# Mutating a nanobody against ribosomal silencing factor RsfS

Target, RsfS from Actinomycetes: MAVSELALDLVRKAALKAYQRGALEPVALDVSERVFLTDVFLVLSADSQRGVKAAADAVDEAMVAEGIRPLRREGADAANWVLMDYDHFVVHIFLDEQREFYGLERLWGDCPSVDLQLPAERPAEAKAEPEEVNTIIGL

Starting nanobody (VHH): QVQLVESGGGLVQPRGSLRLSCAASGFTSDNYLLSWYRQAPGKEREMVSTIYIQYGGTNYSDSVKGRFTISRDNAKNTVYLHMNSLKPEDTAVYYCNAISPDSNPWGQGTQVTVSS

Computed backbone of the complex, before any changes:
């Protein structure tokens, strides 16, 4: 089954947000011809467990903005390998030093890659506008 | 506790067949990779085949591609290595290994000997 335009759009948004947040070496694989349960694996890494958690938060924020929650999340506490299952795509986030050891990408090395359309230079994350604080005095 | 128990090793003739089993217990989810490795006398341990339990993706070393098949019993936490067209160079101790978010256990190994 071919990857839907909606799944491609969502994967690209998730990858961009994670990349902005510092995620390393984003790769997406079209596994739709080999895997029954999903269509795309988005693979990310970070150089620390805190970075792994930050990448997971970025993916979640990007998907919440689209009104989407994961069906399943695993590994977040240890942050060595985090899985976030969004049905038509699954996000894998690895601690960088373990990504090669785990070898997940090699299992689907013959699958087509998905062009994530990421800019060559990591974009700065948009600065949060200071919240306007309306202080009610007098009451 | 996560445990892996191999079985099915033995003596077999060249061009023969053998099925190894790896029974997995103690995993809290199917999100793990399970691999067969082998180590022949005087050689480094080498990957033979891997399966991703949750999603079914498989990989084979070039030396066994087309002769060996890795599979999972859908009703049990057991992974098989179906070995066909066995050659003397397949003689080794075969080990089961798993990688999950939380653990990386090894089994005890099972001896496969291919000789006439």
């Amino acid at each position: 089954m071919a990857v839907s335009e909606l799944a491609l759009d969502l994967v690209r948004k998730a990858a961009l947000k994670a990349y902005q947040r510092g995620a390393l070496e984003p790769v997406a694989l079209d596994v739709s011809e080999r895997v029954f349960l999903t269509d795309v694996f988005l693979v990310l890494s970070a150089d620390s467990q805190r970075g792994v958690k930050a990448a997971a938060d970025a993916v979640d924020e990007a998907m919440v903005a689209e009104g989407i929650r994961p069906l399943r999340r695993e590994g977040a506490d240890a942050a060595n390998w985090v899985l976030m299952d969004y049905d038509h795509f699954v996000v894998h986030i690895f601690l960088d030093e373990q990504r090669e050891f785990y070898g997940l990408e090699r299992l689907w090395g013959d699958c087509p890659s998905v062009d994530l359309q990421l800019p060559a230079e990591r974009p700065a994350e948009a600065k949060a506008e200071p919240e306007e604080v309306n202080t009610i005095i007098g009451l | 506790q996560v445990q892996l128990v191999e079985s099915g090793g033995g003596l077999v003739q060249p061009r023969g067949s053998l099925r190894l089993s790896c029974a997995a217990s103690g995993f809290t989810s199917d999100n793990y990779l399970l691999s067969w490795y082998r180590q022949a006398p005087g050689k480094e341990r080498e990957m033979v085949s891997t399966i991703y339990i949750q999603y079914g993706g498989t990989n084979y070393s070039d030396s066994v591609k087309g002769r060996f098949t890795i599979s999972r019993d859908n009703a049990k936490n057991t992974v098989y290595l179906h070995m066909n067209s066995l050659k003397p160079e397949d003689t080794a101790v075969y080990y089961c290994n798993a990688i999950s978010p939380d653990s990386n256990p090894w089994g005890q190994g099972t001896q496969v000997t291919v000789s006439s």

The site on RsfS combined strand residues (Phe41, Arg72, Glu74, Trp81, Leu83, Val90, His92), helical residues (Phe101, Tyr102, Leu104, Arg106, Leu107, Trp108) and a loop bearing Val35, Leu37 and Thr38. All three of the nanobody's binding loops reached it: CDR1 near Glu74 and Trp81, CDR2 from Val35 across to Leu107, and CDR3 beside Trp81, Phe101 and Tyr102. Numbering is sequential along each chain and follows no antibody scheme.

Every structure and binding outcome here came from a computed prediction, and none was measured. Each variant was compared with the baseline, meaning the best design up to that point.

## Ser100Arg

Taken on its own, Ser100Arg appeared neutral for predicted binding. In CDR3, serine only grazed the target's Trp81 and Tyr102, and the much longer arginine did no more. The baseline kept serine.

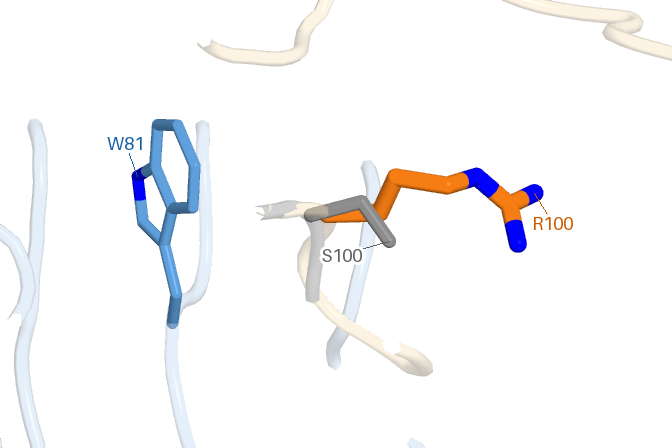
Ser100Arg beside target Trp81, with the old side chain gray, the new one orange and target residues blue, as in all close-ups. In every panel, a dashed line is a polar contact in that particular model; some don't hold up in repeat predictions, and the text doesn't count them.

## Asn31Arg

As for Asn31Arg, the nanobody was predicted to end up binding worse. This CDR1 asparagine rested against the target's Trp81 and Leu83. Arginine kept those contacts, added a salt bridge to Glu74 and hydrogen-bonded to the Trp81 backbone. However, nanobody Gln54 lost its hydrogen bond to target Arg72, so accommodating the larger residue may have cost more than it gained. Asparagine stayed.

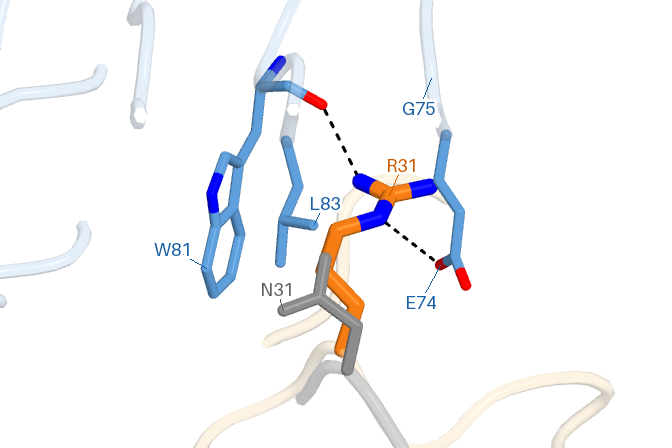
Asn31Arg with target Glu74, Gly75, Trp81 and Leu83.

## Asn59Asp

Introduced into this nanobody, Asn59Asp was an improvement for predicted binding. The CDR2 asparagine had lain against target Leu107, whereas aspartate formed a salt bridge with neighboring Arg106. Adding a complementary charge without adding bulk probably helped. Nanobody Pro101 also gained contact with target Glu74, and this variant became the baseline.

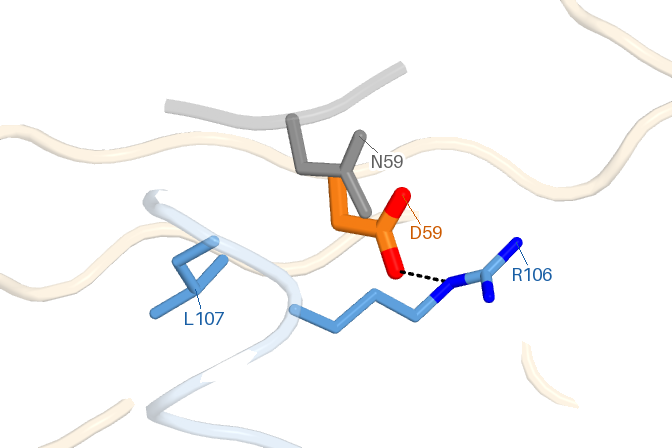
Asn59Asp with target Arg106 and Leu107.

## Tyr55Asn

Applied to the baseline, Tyr55Asn strongly disfavored modelled binding. The CDR2 tyrosine nestled among the target's Val35, Leu37, Thr38, Phe41 and Trp108 and hydrogen-bonded to Arg72. Asparagine reached only Val35 and Trp108. A small polar amide apparently could not replace an aromatic ring in this largely hydrophobic patch, and the mutation was dropped.

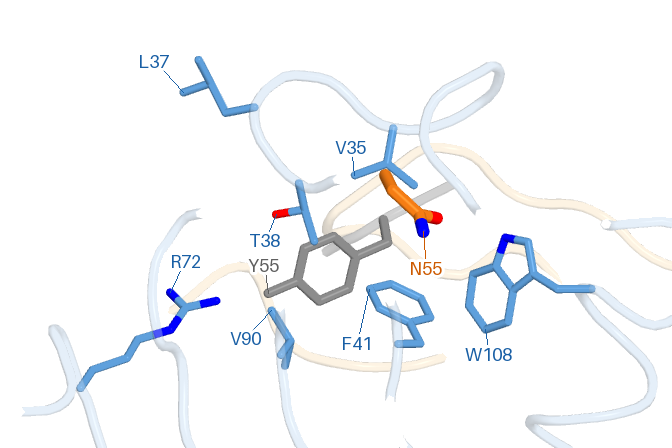
Tyr55Asn among target Val35, Leu37, Thr38, Phe41, Arg72, Val90 and Trp108.

## Ser29Tyr and Gly57Asn

When Ser29Tyr and Gly57Asn were made together, predicted binding went down. In CDR1, tyrosine lay against target Glu74 but lacked serine's hydrogen bond to it. In CDR2, asparagine made fuller contact than glycine with target Leu107 and Trp108 and hydrogen-bonded to the Leu107 backbone. Meanwhile, nanobody Tyr52 lost contact with target His92. The decline could not be assigned to either mutation, and neither was kept.

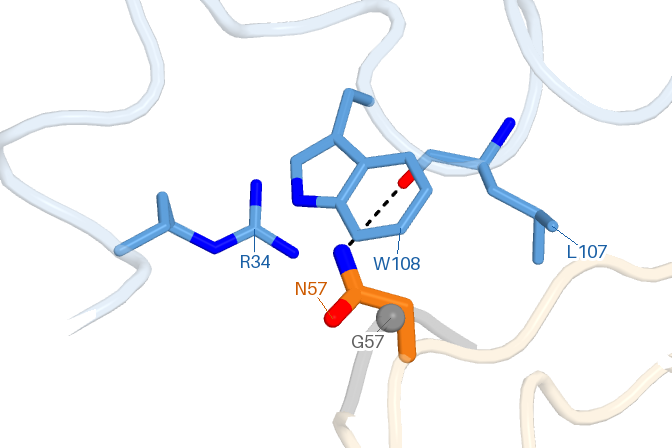
Gly57Asn with target Arg34, Leu107 and Trp108.

## Ile99Arg

On its own, Ile99Arg appeared to favor binding in the prediction. In the baseline, this CDR3 isoleucine touched target Trp81. Arginine instead lay along Phe101 and Tyr102 and hydrogen-bonded to their backbone, which an aliphatic side chain cannot do. The backbone of nanobody Ser100 also gained a hydrogen bond to target Tyr102.

These bonds seemingly outweighed both the nearby positive charge of target Arg106 and the loss of contact between nanobody Pro101 and target Glu74. Arg99 joined Asp59 in the baseline.

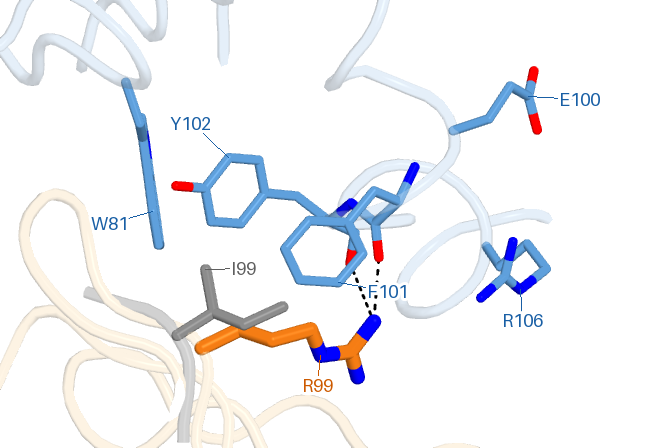
Ile99Arg with target Trp81, Glu100, Phe101, Tyr102 and Arg106.

## Gln54Leu

With Gln54Leu, the nanobody was expected to bind about as well as before. The CDR2 glutamine's hydrogen bond to target Arg72 gave way to simple contact from leucine. Arg72 gained a hydrogen bond with nanobody Ser29 and a salt bridge with nanobody Asp30, which may have compensated. The baseline was unchanged.

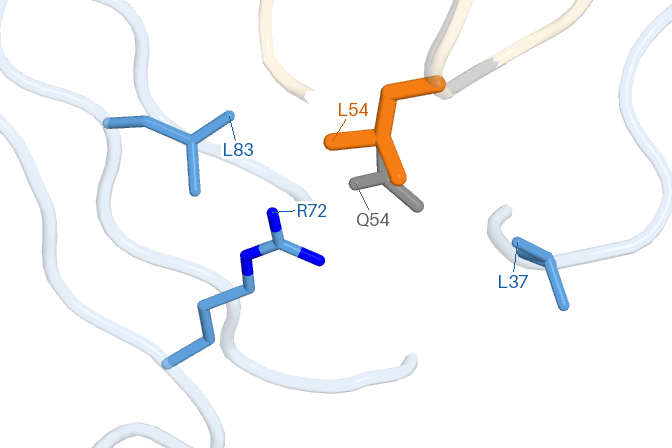
Gln54Leu with target Leu37, Arg72 and Leu83.

## Ser29Leu

Introduced into CDR1, Ser29Leu was a large setback for predicted binding. Leucine could not reproduce serine's hydrogen bond to target Glu74 and found no stable partner. Nanobody Asn31 took up bonding to Glu74 but left the target's Trp81 and Leu83, while nanobody Gln54 traded its bond to target Arg72 for contact with Leu37. The small hydroxyl side chain may therefore have helped position its neighbors. Serine was retained.

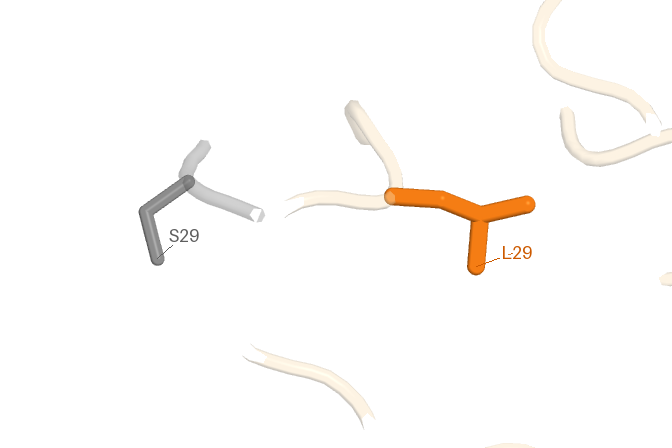
Ser29Leu, with the old nanobody laid onto the new pose and no target residue near enough to draw.

## Tyr52Gln and Ser100Arg

Applied together to the baseline, Tyr52Gln and Ser100Arg favored computed binding. In CDR2, tyrosine had contacted the target's Trp81, His92, Leu104 and Leu107. The slimmer glutamine kept Leu104 and hydrogen-bonded to Trp108. In CDR3, Arg100 preserved serine's backbone hydrogen bond to target Tyr102.

Elsewhere, nanobody Asp30 gained a salt bridge to target Arg72, and the backbone of nanobody Pro101 bonded to target Asn80. Nanobody Gln54 lost its bond to Arg72, and Tyr55 its contact with target Leu37. Ser100Arg had been neutral alone, but on an earlier baseline, and Tyr52Gln was never isolated, so the gain belonged to the pair. Both were carried forward.

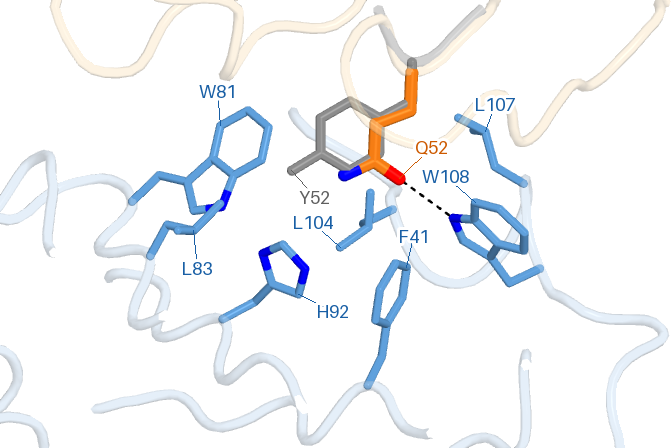
Tyr52Gln among target Phe41, Trp81, Leu83, His92, Leu104, Leu107 and Trp108.

## Thr58Ser

When Thr58Ser was made, predicted binding stayed put. This CDR2 threonine only skimmed the target's Arg34 and Leu107, and serine remained in marginal contact with Leu107. The lost methyl group seemed to contribute little, and the baseline kept threonine.

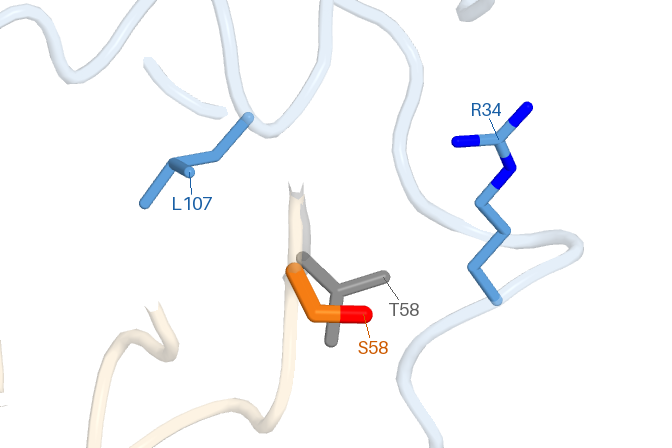
Thr58Ser with target Arg34 and Leu107.

## Tyr32Arg

Taken alone, Tyr32Arg appeared to disfavor modelled binding sharply. The CDR1 tyrosine had merely brushed target Trp81. Arginine formed a salt bridge with Glu74, hydrogen-bonded to the backbone of Glu74 and Trp81, and pressed against Trp81 and Leu83.

Its nanobody neighbors, however, lost their target partners: Ser29 its bond to Glu74, Asp30 its salt bridge to Arg72, and Asn31 its contact with Trp81. Despite some gains in the other loops, arginine probably displaced a more favorable CDR1 arrangement. It was not kept.

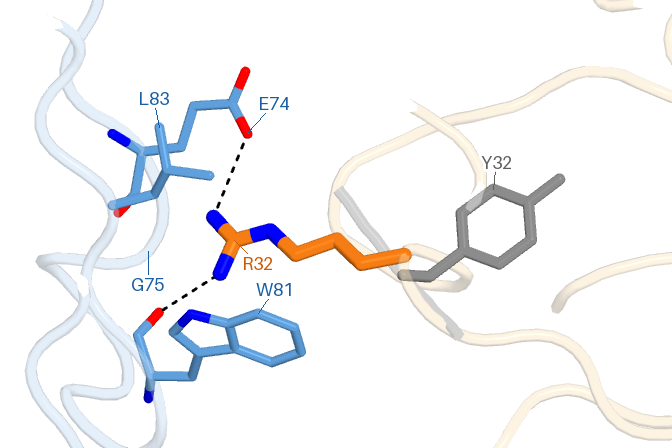
Tyr32Arg with target Glu74, Gly75, Trp81 and Leu83.

## Arg99Ala

As for Arg99Ala, the nanobody ended up with weaker predicted binding. Alanine still touched the target's Phe101 and Tyr102 but could not hydrogen-bond to their backbone. Removing the like charge near target Arg106 and restoring the bond from nanobody Gln54 to target Arg72 did not make up the difference. This supported the inference that arginine's hydrogen bonds mattered, and Arg99 stayed.

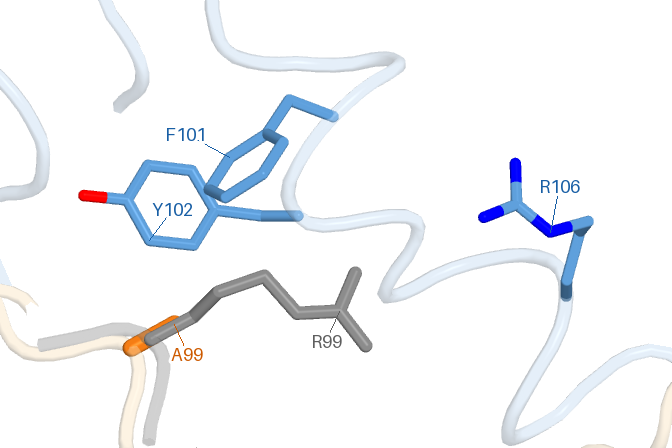
Arg99Ala with target Phe101, Tyr102 and Arg106.

## Tyr32Phe

Introduced into the baseline, Tyr32Phe was a neutral change for computed binding. Either ring made only glancing contact with target Trp81. The hydroxyl thus seemed dispensable, suggesting that the earlier arginine had suffered from its own intrusion or from losing the ring. Tyrosine remained.

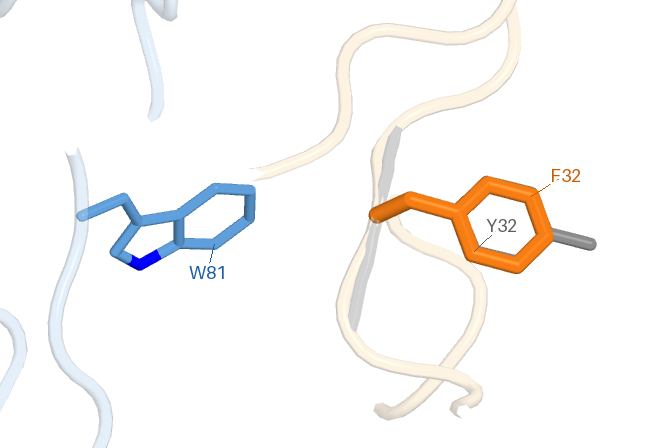
Tyr32Phe beside target Trp81.

## Pro101Arg

Applied to the baseline, Pro101Arg disfavored predicted binding. Arginine preserved this CDR3 position's backbone hydrogen bond to target Asn80 but exchanged proline's contact with Trp81 for a salt bridge to Glu74. Nanobody Gln54 and Asn104 also gained target contacts. Proline's fit against the tryptophan, or its stiffening of the loop, may have been worth more, and proline was kept.

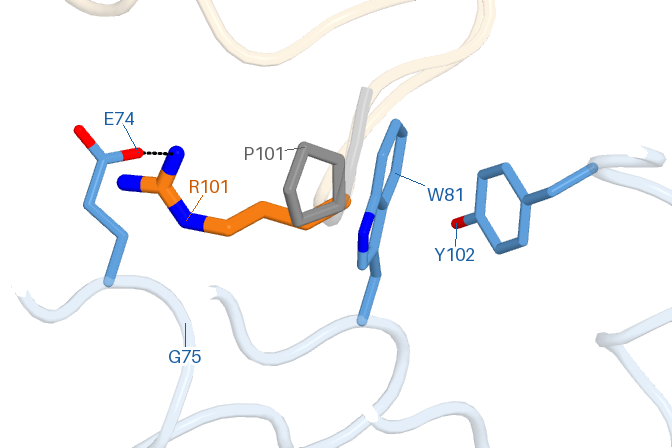
Pro101Arg with target Glu74, Gly75, Trp81 and Tyr102.

## Tyr55Met and Gly57Leu

When Tyr55Met and Gly57Leu were combined in CDR2, predicted binding fell steeply. Methionine kept the target's Val35, Phe41 and Trp108 but exchanged Thr38 and Val90 for Val31 and Arg34. Leucine leaned on target Arg34 and Trp108, which glycine had scarcely reached.

The nanobody shifted on the target, and its Ser29, Asp30 and Asn31 lost their respective contacts with Glu74, Arg72 and Trp81. The missing ring, the added bulk or both could have been responsible. Neither mutation was kept.

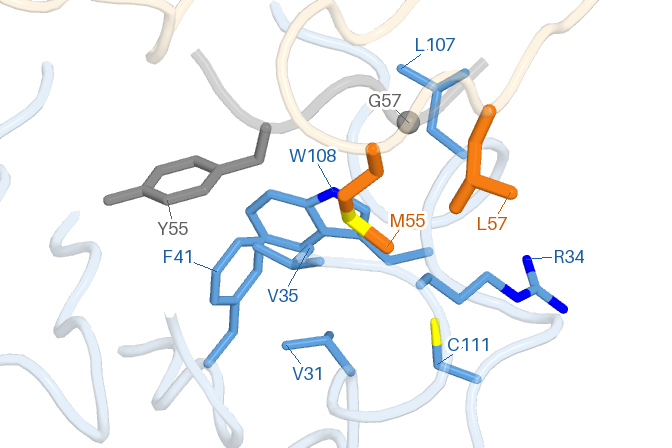
Tyr55Met and Gly57Leu with target Val31, Arg34, Val35, Phe41, Leu107 and Trp108.

## The resulting design

The best design carried Tyr52Gln, Asn59Asp, Ile99Arg and Ser100Arg. It was predicted to bind far better than the starting nanobody, and its interface was modelled with confidence.

Final sequence: QVQLVESGGGLVQPRGSLRLSCAASGFTSDNYLLSWYRQAPGKEREMVSTIQIQYGGTDYSDSVKGRFTISRDNAKNTVYLHMNSLKPEDTAVYYCNARRPDSNPWGQGTQVTVSS

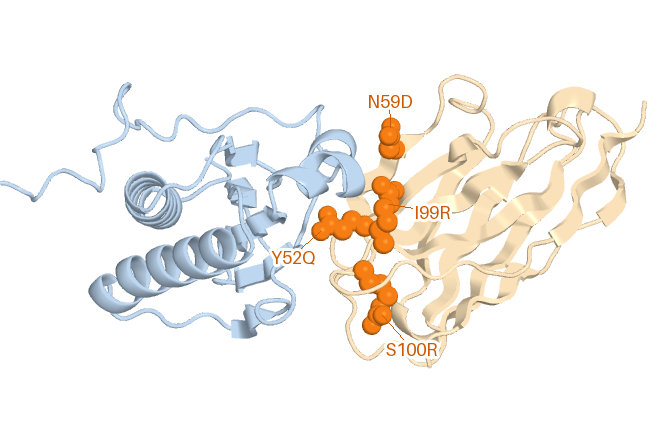
The whole final complex, with RsfS pale blue, the nanobody pale orange and side chains that differ from the start as orange spheres.

## What RsfS wants from a binder

In CDR2, the predictions favored a large aromatic residue at position 55, facing the target's Val35, Phe41, Val90 and Trp108. They also favored aspartate at 59 near target Arg106, although the final model showed it against Leu107 without the salt bridge, leaving that explanation uncertain. Glutamine at 52, bonded to target Trp108, was favored in combination with arginine at 100.

In CDR3, they favored a long hydrogen-bond donor at 99 to reach the backbone of target Phe101 and Tyr102, and proline at 101 against target Trp81. In CDR1, they favored the compact polar run of Ser29, Asp30 and Asn31, which engaged the target's Glu74, Arg72 and Trp81, with either tyrosine or phenylalanine at 32. Positions 54 and 58 tolerated the mutations tried.

The predictions argued against a bulky hydrophobic residue at 29, a small polar one at 55, and arginine at 31, 32 or 101. Each of those arginines gained a salt bridge to target Glu74, yet each gave up existing contacts and lowered predicted binding.